# Side-chain replacements in an antibody against a DUF971 protein

A helical glutamate, flanked in sequence by a pair of arginines and a second glutamate, marked the site on the target, a DUF971 domain-containing protein from Phycisphaerae. The binder was an antibody Fv. All structures and binding outcomes described here came from computation, not measurement.

Target sequence: MIPRQIALICHTPPGIVAHWDFLYERTPGSALCPTWRLTQPCHISRGSTKAIRLFDHRRHYLELESEHISDKVGSVKPEISGCIMDIDDIDNPSCVVVRWSNGQQSKLVFLNQELHYEPLVQADQTSEAR

Starting antibody: VH: QVQLQESGPGLVKPSETLSLTCTVSGFSLSFNYLHWVRQAPGKGLEWLGVIFGSVNAYYNTPFTSRLTISVDTSKNQFSLKLSSVTAADTAVYYCARSKNTRFKHWGQGTLVTVSS VL: EIVLTQSPDFQSVTPKEKVTITCRASQSLEDTLHWYQQKPDQSPKLLIKHADILESGIPSRFSGSGSGTDFTLTINSLEAEDAATYYCQQGFGDTRTFGQGTKLEIK

Structure prediction before any mutation:
């Protein structure tokens, strides 16, 4: 099975500070992606951010490769992509393990309308049997 | 700038293994969907298979017993091997990249003729 | 196995006319269907993504519609340069298969 894709998208509305949309595919090829709005990117080091559940976004945003600019929406551009290594509930997650496209892994914990994120040791570099 | 370029022999004898290499630049092999697609002369596009993350491969059903797609990250290359070829395998072979579901970047294609 | 069936296989068309090409899938793709144009001796070129989103740099006379199993590519005012073969392609599940193609020629 090919791993489920995940993306972090940077949205800068006209005249307003940027926010990040975190979204992933439920199943391979599904059109609608669960989406949260974050006030900080979640792929950098350790931290926490507000995480507000939005309406599902179309897959086009999961697969965004370049910045799109319009007068009405502002700037939408890919920040980073990744794949899901583990998720406890695909529709209502409390814990997600992500491998980002830069090779780093993160543990993401949804709690009280916040997302808490921390880097993990590179588990895919294990020598097995430990 | 994303680029893909196919290379390999243009002539292969029946029953032998067709072997092609795609050299890539402008993106990481480890976080992209890497495909082979072919087109027989005067025919339509035929998807052969995909590899993601150097290990997750899926092949189109008619090719599951004959096709191998592999990645060599040290050379920025991914490869196709198609065993036991016949004249029906004569085609232009494309390598391609997708972000997931759609093909944005294609190589220029290379003609492979299977003939004795 | 997902099978895509295009219609028509071939069409001879007059410039400035409206052209409609259909693609029918053997199972629901939701909206994960893409359209490509291929001219002789060239690689395919993405036109429409996710059923109805126009790719950047593609003329606005091209549009797409549909969801589920029935999809349509429309060229609203055909130009001579639009003579080509058109393919639909599905991205649902782990496979990425193509329709058989529709060839458009100018009368």
């Amino acid at each position: 099975m090919i791993p489920r894709q995940i993306a972090l998208i940077c949205h800068t509305p006209p005249g307003i500070v940027a926010h990040w949309d975190f979204l992933y595919e439920r199943t391979p090829g599904s059109a609608l992606c669960p989406t949260w709005r974050l006030t900080q990117p979640c792929h950098i080091s350790r931290g926490s951010t507000k995480a507000i559940r939005l309406f599902d976004h179309r897959r086009h945003y999961l697969e965004l490769e370049s910045e799109h600019i319009s007068d009405k929406v502002g700037s939408v551009k890919p920040e980073i992509s990744g794949c899901i290594m583990d998720i406890d509930d695909i529709d209502n997650p409390s814990c997600v393990v992500v491998r980002w496209s830069n090779g780093q892994q993160s543990k993401l914990v949804f709690l009280n309308q916040e997302l808490h994120y921390e880097p993990l040791v590179q588990a895919d570099q294990t020598s097995e049997a430990r | 700038q994303v680029q893909l370029q196919e290379s390999g022999p243009g002539l292969v004898k029946p029953s032998e293994t067709l072997s092609l290499t795609c050299t890539v630049s402008g993106f990481s092999l480890s976080f992209n969907y890497l495909h082979w697609v072919r087109q027989a002369p005067g025919k339509g596009l035929e998807w052969l298979g995909v590899i993601f993350g150097s290990v997750n491969a899926y092949y189109n059903t008619p090719f599951t017993s004959r096709l191998t797609i592999s990645v060599d990250t040290s050379k920025n290359q991914f490869s196709l091997k198609l065993s036991s070829v016949t004249a029906a395998d004569t085609a232009v072979y494309y390598c391609a990249r997708s972000k997931n579901t759609r093909f944005k970047h294609w190589g220029q294609g290379t003609l492979v003729t299977v003939s004795s | 196995e997902i099978v895509l069936t295009q219609s028509p296989d071939f069409q001879s068309v007059t410039p400035k006319e409206k052209v409609t090409i259909t693609c029918r899938a053997s199972q629901s793709l939701e909206d994960t269907l893409h359209w490509y144009q291929q001219k002789p001796d060239q690689s395919p070129k993405l036109l429409i993504k996710h059923a109805d989103i126009l790719e950047s740099g593609i003329p606005s006379r091209f549009s797409g519609s549909g969801s589920g199993t029935d999809f349509t590519l429309t060229i609203n005012s055909l130009e001579a340069e639009d003579a080509a073969t058109y393919y639909c392609q599905q991205g649902f599940g782990d496979t990425r298969t193509f329709g058989q193609g529709t060839k458009l020629e100018i009368k």

The prefixes H: and L: denote the antibody's heavy and light chains, and unprefixed residues belong to the target. Numbering is sequential along each chain. The starting antibody served as the first lead.

Round 1. L:Thr32Val ranked far lower than the starting design. The CDR-L1 threonine had hydrogen-bonded to the Gly29 backbone, and the variant had no reliable pose. Valine is similar in size but lacks the hydroxyl, so that bond probably mattered in this setting.

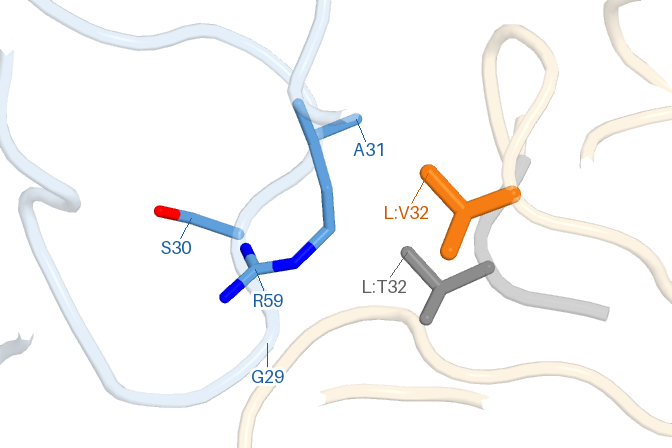
L:Thr32Val is shown with the old side chain gray, the new one orange, and target residues Gly29, Ala31 and Arg59 blue. Dashes in these pictures mark polar contacts in a single prediction; the discussion ignores those that don't recur across predictions.

Round 2. H:Val55Glu/H:Asn100Ile/L:Phe92Lys/L:Gly93Glu was predicted to be severely damaging. H:Val55 had made no lasting contact, but H:Asn100 had rested against Glu63, L:Phe92 had covered Gly29, and L:Gly93 had shared a backbone hydrogen bond with Pro28. The variant could not be placed with confidence, and no single replacement could be blamed.

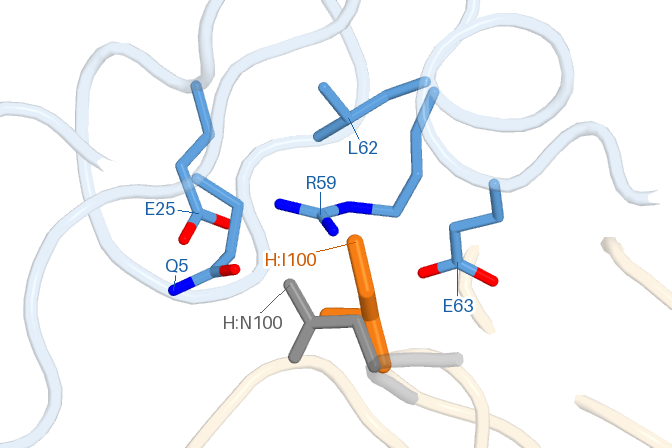
H:Asn100Ile is shown with Gln5, Leu62 and Glu63.

Round 3. H:Tyr33Phe ranked far higher and became the current lead. The CDR-H1 ring kept its contact with Ile2 and added Gln5. Removing the hydroxyl may have let it settle against the target's N-terminal segment without the cost of burying a polar group.

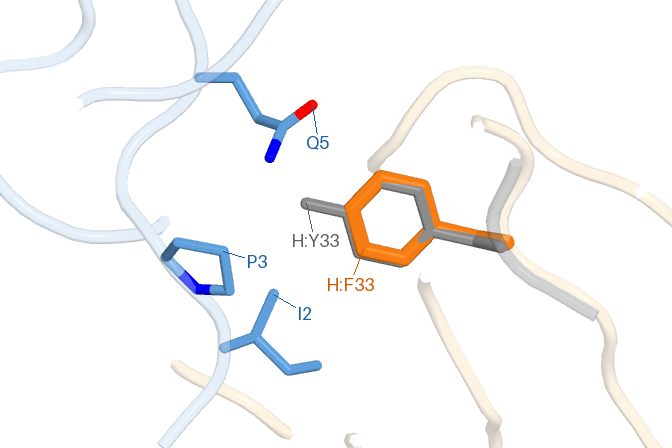
H:Tyr33Phe is shown beside Ile2, Pro3 and Gln5.

Round 4. H:Phe33Tyr/L:Phe92Glu was predicted to weaken binding greatly. The two phenylalanines had lain against Ile2 and Gln5, and against Gly29, respectively, and no dependable pose remained. Undoing round 3 probably contributed, while the effect of the new CDR-L3 charge could not be separated.

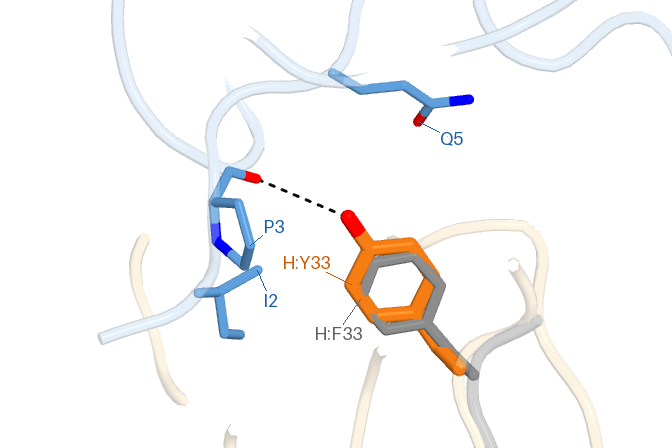
H:Phe33Tyr is shown beside Ile2, Pro3 and Gln5.

Round 5. H:Lys99Arg was predicted to be tolerated, leaving the lead unchanged. Both side chains lay along Glu63 and Glu65, but this CDR-H3 position traded a hydrogen bond to the Leu64 backbone for bonds to Gln5 and the Ile6 backbone. With the positive charge preserved, the exchange was apparently even.

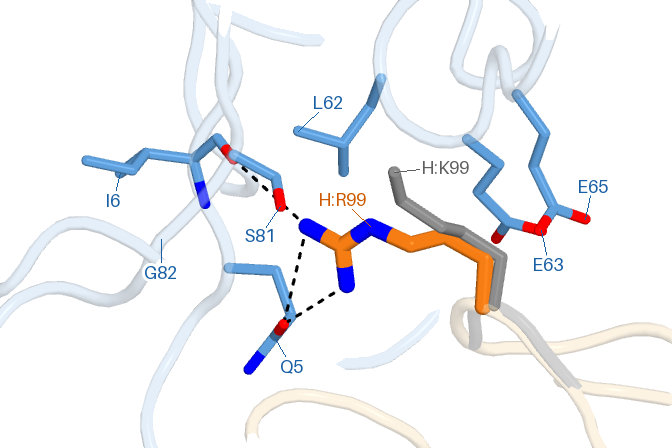
H:Lys99Arg appears among Gln5, Ile6, Glu63 and Glu65.

Round 6. H:Phe52Arg/H:Thr101Gly/L:Glu30Lys/L:Ile53Val ranked far worse than the current lead. H:Phe52 had contacted Pro3, and L:Ile53 had contacted Arg58 and His60, while H:Thr101 and L:Glu30 had hydrogen-bonded to Glu63 and the Ala31 backbone, respectively. No convincing complex emerged, perhaps because so much of the interface was disturbed at once.

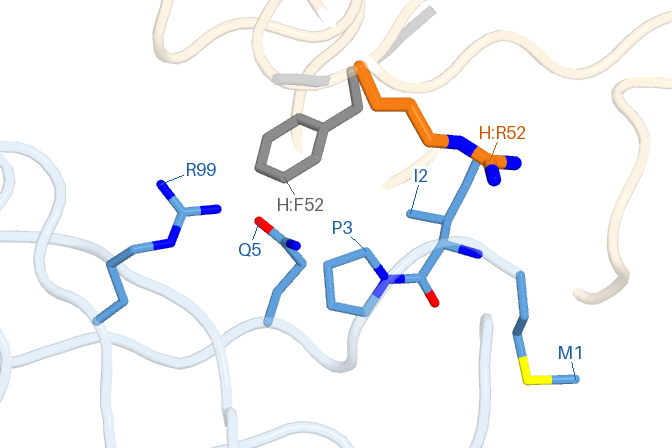
H:Phe52Arg is superimposed on the earlier design's pose near Ile2, Pro3 and Gln5.

Round 7. L:Gly91Met ranked much lower. The CDR-L3 glycine had grazed Gly29, and methionine only brushed Pro28 and Gly29. Elsewhere L:His50 and L:Asp94 gained contacts, but H:Lys99 and H:Thr101 lost their packing against Glu63. The bulkier residue may have shifted the antibody at the expense of CDR-H3.

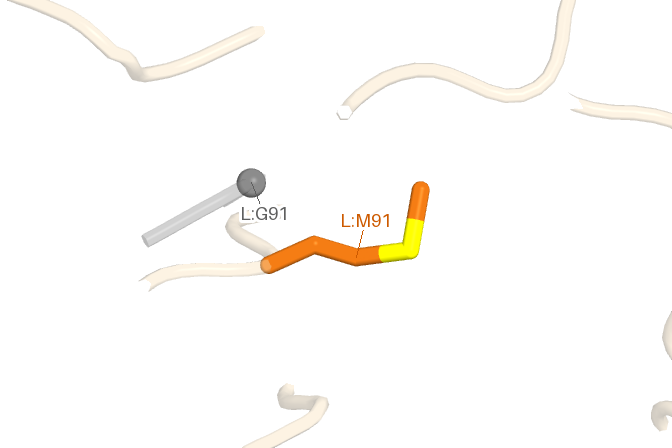
L:Gly91Met is shown with no target residue near enough to draw.

Round 8. H:Phe33Asn/H:Ser54Ile/H:Lys104Phe/L:Leu29His was predicted to be highly damaging. H:Ser54 had met Arg130, H:Lys104 had skimmed Glu65, and L:Leu29 had lacked a regular partner. The new pose was uncertain, and loss of the H:Phe33 ring from Ile2 and Gln5 was only one plausible cause.

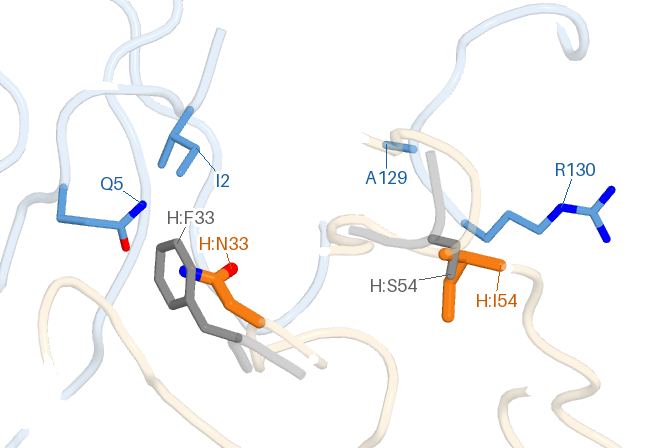
H:Phe33Asn/H:Ser54Ile appears with Ile2, Gln5 and Arg130.

Round 9. H:Val55Glu ranked level with the current lead and was not kept. Neither residue at this CDR-H2 position engaged the target steadily, although L:Glu30 gained packing against Ala31. The charge probably faced solvent, making it an unlikely sole cause of the loss in round 2.

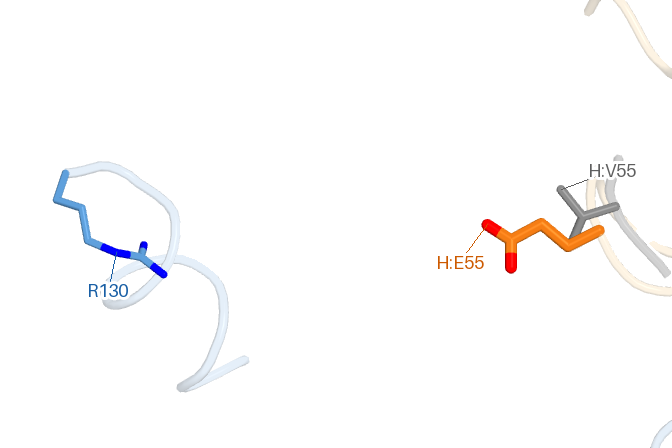
H:Val55Glu is shown with Arg130.

Round 10. H:Lys99Thr/H:Asn100Asp/H:Arg102Lys/L:His50Glu was predicted to weaken binding. H:Asp100 gained a salt bridge to Arg59, and H:Lys102 preserved one to Glu63, while H:Thr99 hydrogen-bonded to Glu63 instead of the Leu64 backbone. However, H:Asp100 lay near Glu25 and Glu63, and L:Glu50 also approached Glu63. Repulsion between these acids plausibly outweighed the gains.

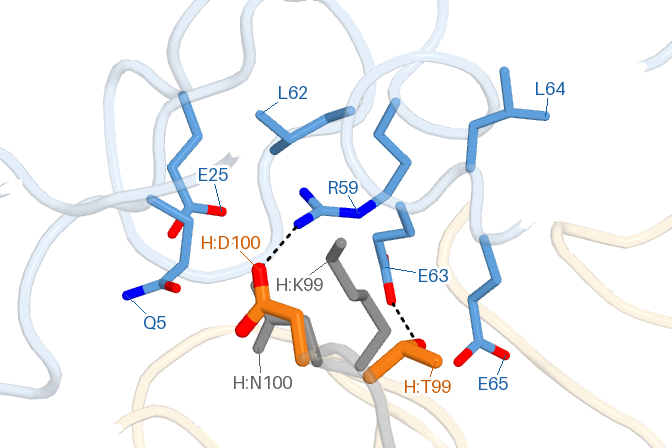
H:Lys99Thr/H:Asn100Asp appears among Glu25, Arg59, Glu63 and Glu65.

Round 11. H:Lys99Arg/H:Asn100Ile was predicted to be advantageous, and both joined H:Phe33 in the current lead. Arginine hydrogen-bonded to the Ile6 and Leu62 backbones. Where asparagine had touched only Glu63, isoleucine also reached Gln5 and Leu62. Since arginine alone had been neutral, the gain probably required this broader nonpolar packing, possibly in cooperation with the arginine. In round 2, isoleucine had come with different partners.

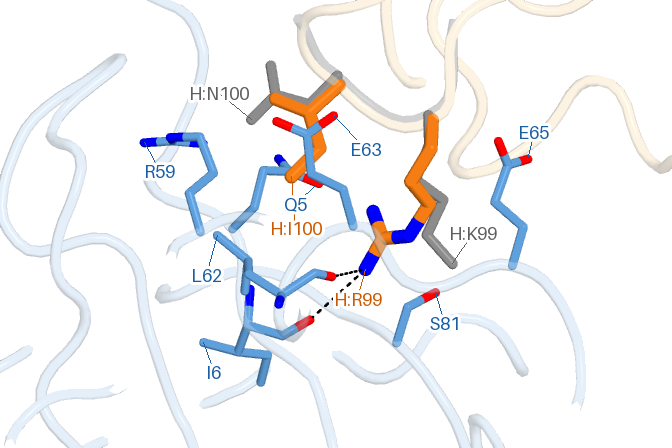
H:Lys99Arg/H:Asn100Ile appears among Gln5, Ile6, Leu62 and Glu63.

Round 12. H:Arg102Tyr was predicted to be tolerated but did not displace the lead. A salt bridge and a hydrogen bond to Glu63 gave way to simple packing, and H:Arg99 lost its bond to Ile6. A new hydrogen bond from the H:Ile100 backbone to Glu63 may have compensated.

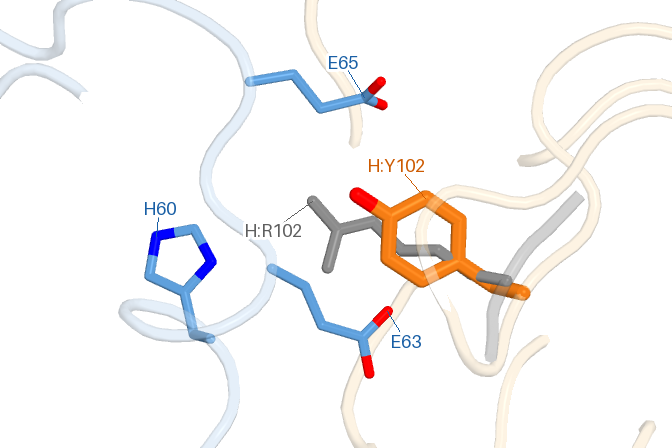
H:Arg102Tyr is shown with His60, Glu63 and Glu65.

Round 13. With H:Arg99His, the design ranked lower. Histidine still lay against both glutamates, but it bonded to the backbone of Glu63 instead of Ile6 and Leu62, and the Glu65 salt bridge passed from H:Arg97 to H:Lys104. The shorter, mostly neutral side chain probably lacked the reach and charge suited to this acidic patch.

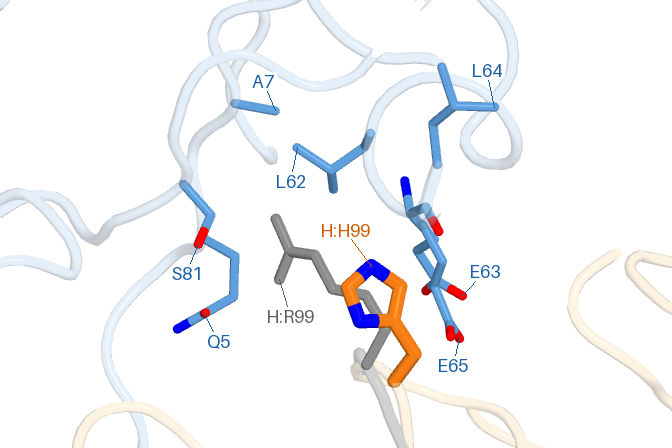
H:Arg99His is shown with Leu62, Glu63 and Glu65.

Round 14. H:Ala57Thr/L:Phe92Gln ranked about the same and was not carried forward. Neither H:Ala57 nor its replacement held a target contact. Glutamine stayed against Gly29 and added a hydrogen bond to its backbone, suggesting that this loop did not need an aromatic partner.

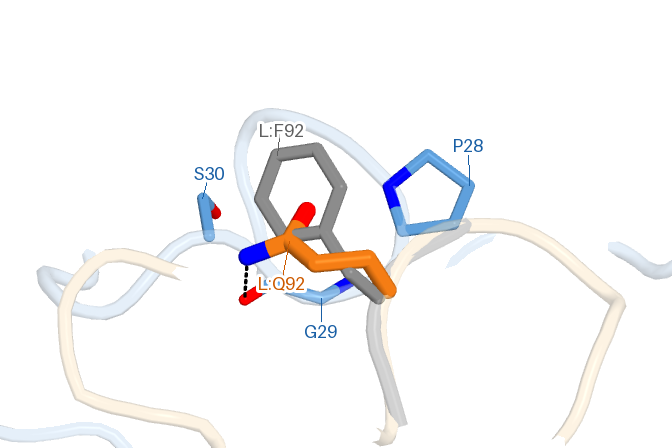
L:Phe92Gln appears beside Pro28, Gly29 and Ser30.

Round 15. H:Phe31Asp/H:Arg99Trp was predicted to weaken binding sharply. H:Phe31 had spanned the target's Gly82, Cys83, Arg99, Trp100 and Ser101, whereas aspartate reached only Ser101. Tryptophan bonded to Glu65 rather than Ile6 and Leu62, and H:Arg97 lost its salt bridge. Either replacement could have been responsible, and new H:Tyr58 contacts with Met1 and Ile2 evidently did not compensate.

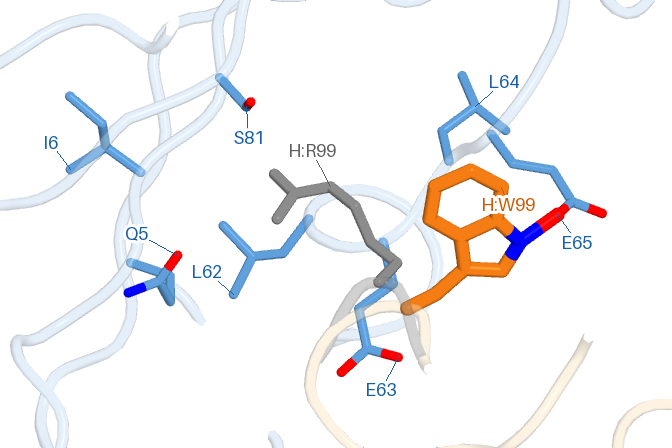
H:Arg99Trp appears among Ile6, Leu62, Glu63 and Glu65.

Round 16. L:Glu30Gly/L:Thr32Val/L:Gly91Ala/L:Phe92Gln ranked better and became the current lead. L:Gly30 gave up the hydrogen bond to Ala31, and L:Ala91 only skimmed Pro28 and Gly29. L:Val32 lost the bond to the Gly29 backbone but nestled against Ala31 and Arg59, while L:Gln92 bonded to that backbone instead. This handover might explain the contrast with round 1, although the heavy chain also differed and no replacement could be credited alone.

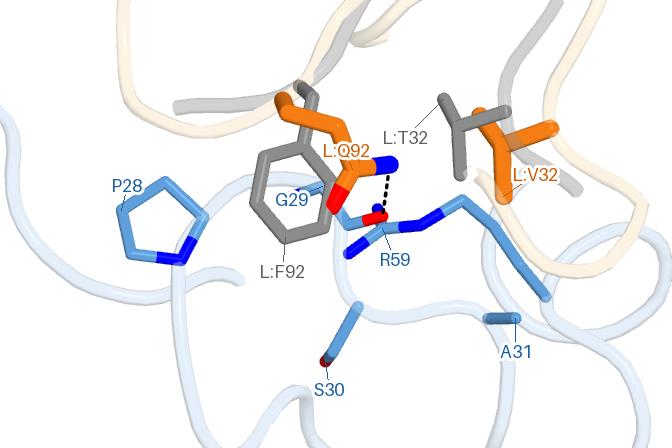
L:Thr32Val/L:Phe92Gln is shown with Gly29, Ala31 and Arg59.

The round 16 design was the best overall, ranking far above the start with a confidently predicted interface. It carried H:Tyr33Phe/H:Lys99Arg/H:Asn100Ile and L:Glu30Gly/L:Thr32Val/L:Gly91Ala/L:Phe92Gln.

Final antibody: VH: QVQLQESGPGLVKPSETLSLTCTVSGFSLSFNFLHWVRQAPGKGLEWLGVIFGSVNAYYNTPFTSRLTISVDTSKNQFSLKLSSVTAADTAVYYCARSRITRFKHWGQGTLVTVSS VL: EIVLTQSPDFQSVTPKEKVTITCRASQSLGDVLHWYQQKPDQSPKLLIKHADILESGIPSRFSGSGSGTDFTLTINSLEAEDAATYYCQQAQGDTRTFGQGTKLEIK

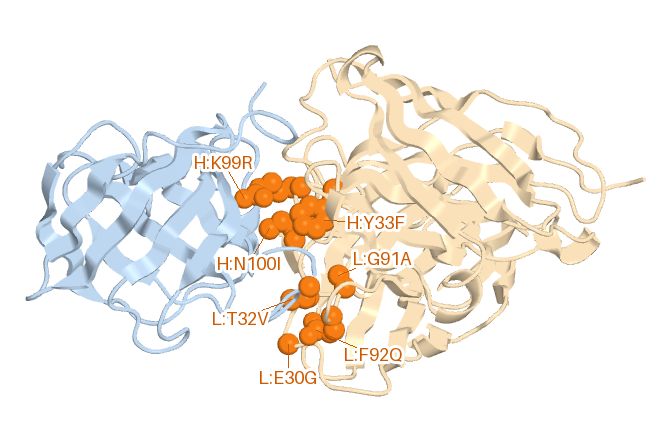
The final complex is shown with the target pale blue, the antibody pale orange, and side chains that differ from the start as orange spheres.

The predictions favored nonpolar packing around a charged center. H:Phe31 covered the patch around Trp100, while H:Phe33 and H:Phe52 met the N-terminal segment, with phenylalanine clearly preferred to tyrosine at H:33. Around Glu63 and Glu65, the favored arrangement combined a long, positive hydrogen-bond donor at H:99 with a branched nonpolar residue at H:100. H:Arg97 and H:Thr101 added polar contacts, and H:102 accepted arginine or tyrosine.

On the light chain, the leading designs kept L:Asp31 and L:Asp52 for Arg58, a small residue at L:91, and a hydrogen bond to the Gly29 backbone from L:32 or L:92. The predictions argued against dropping that bond without a substitute, adding bulk at L:91, or placing histidine at H:99. With less certainty, because the replacements came in groups, they also disfavored acids near Glu63 and removal of the heavy chain's contacting phenylalanines.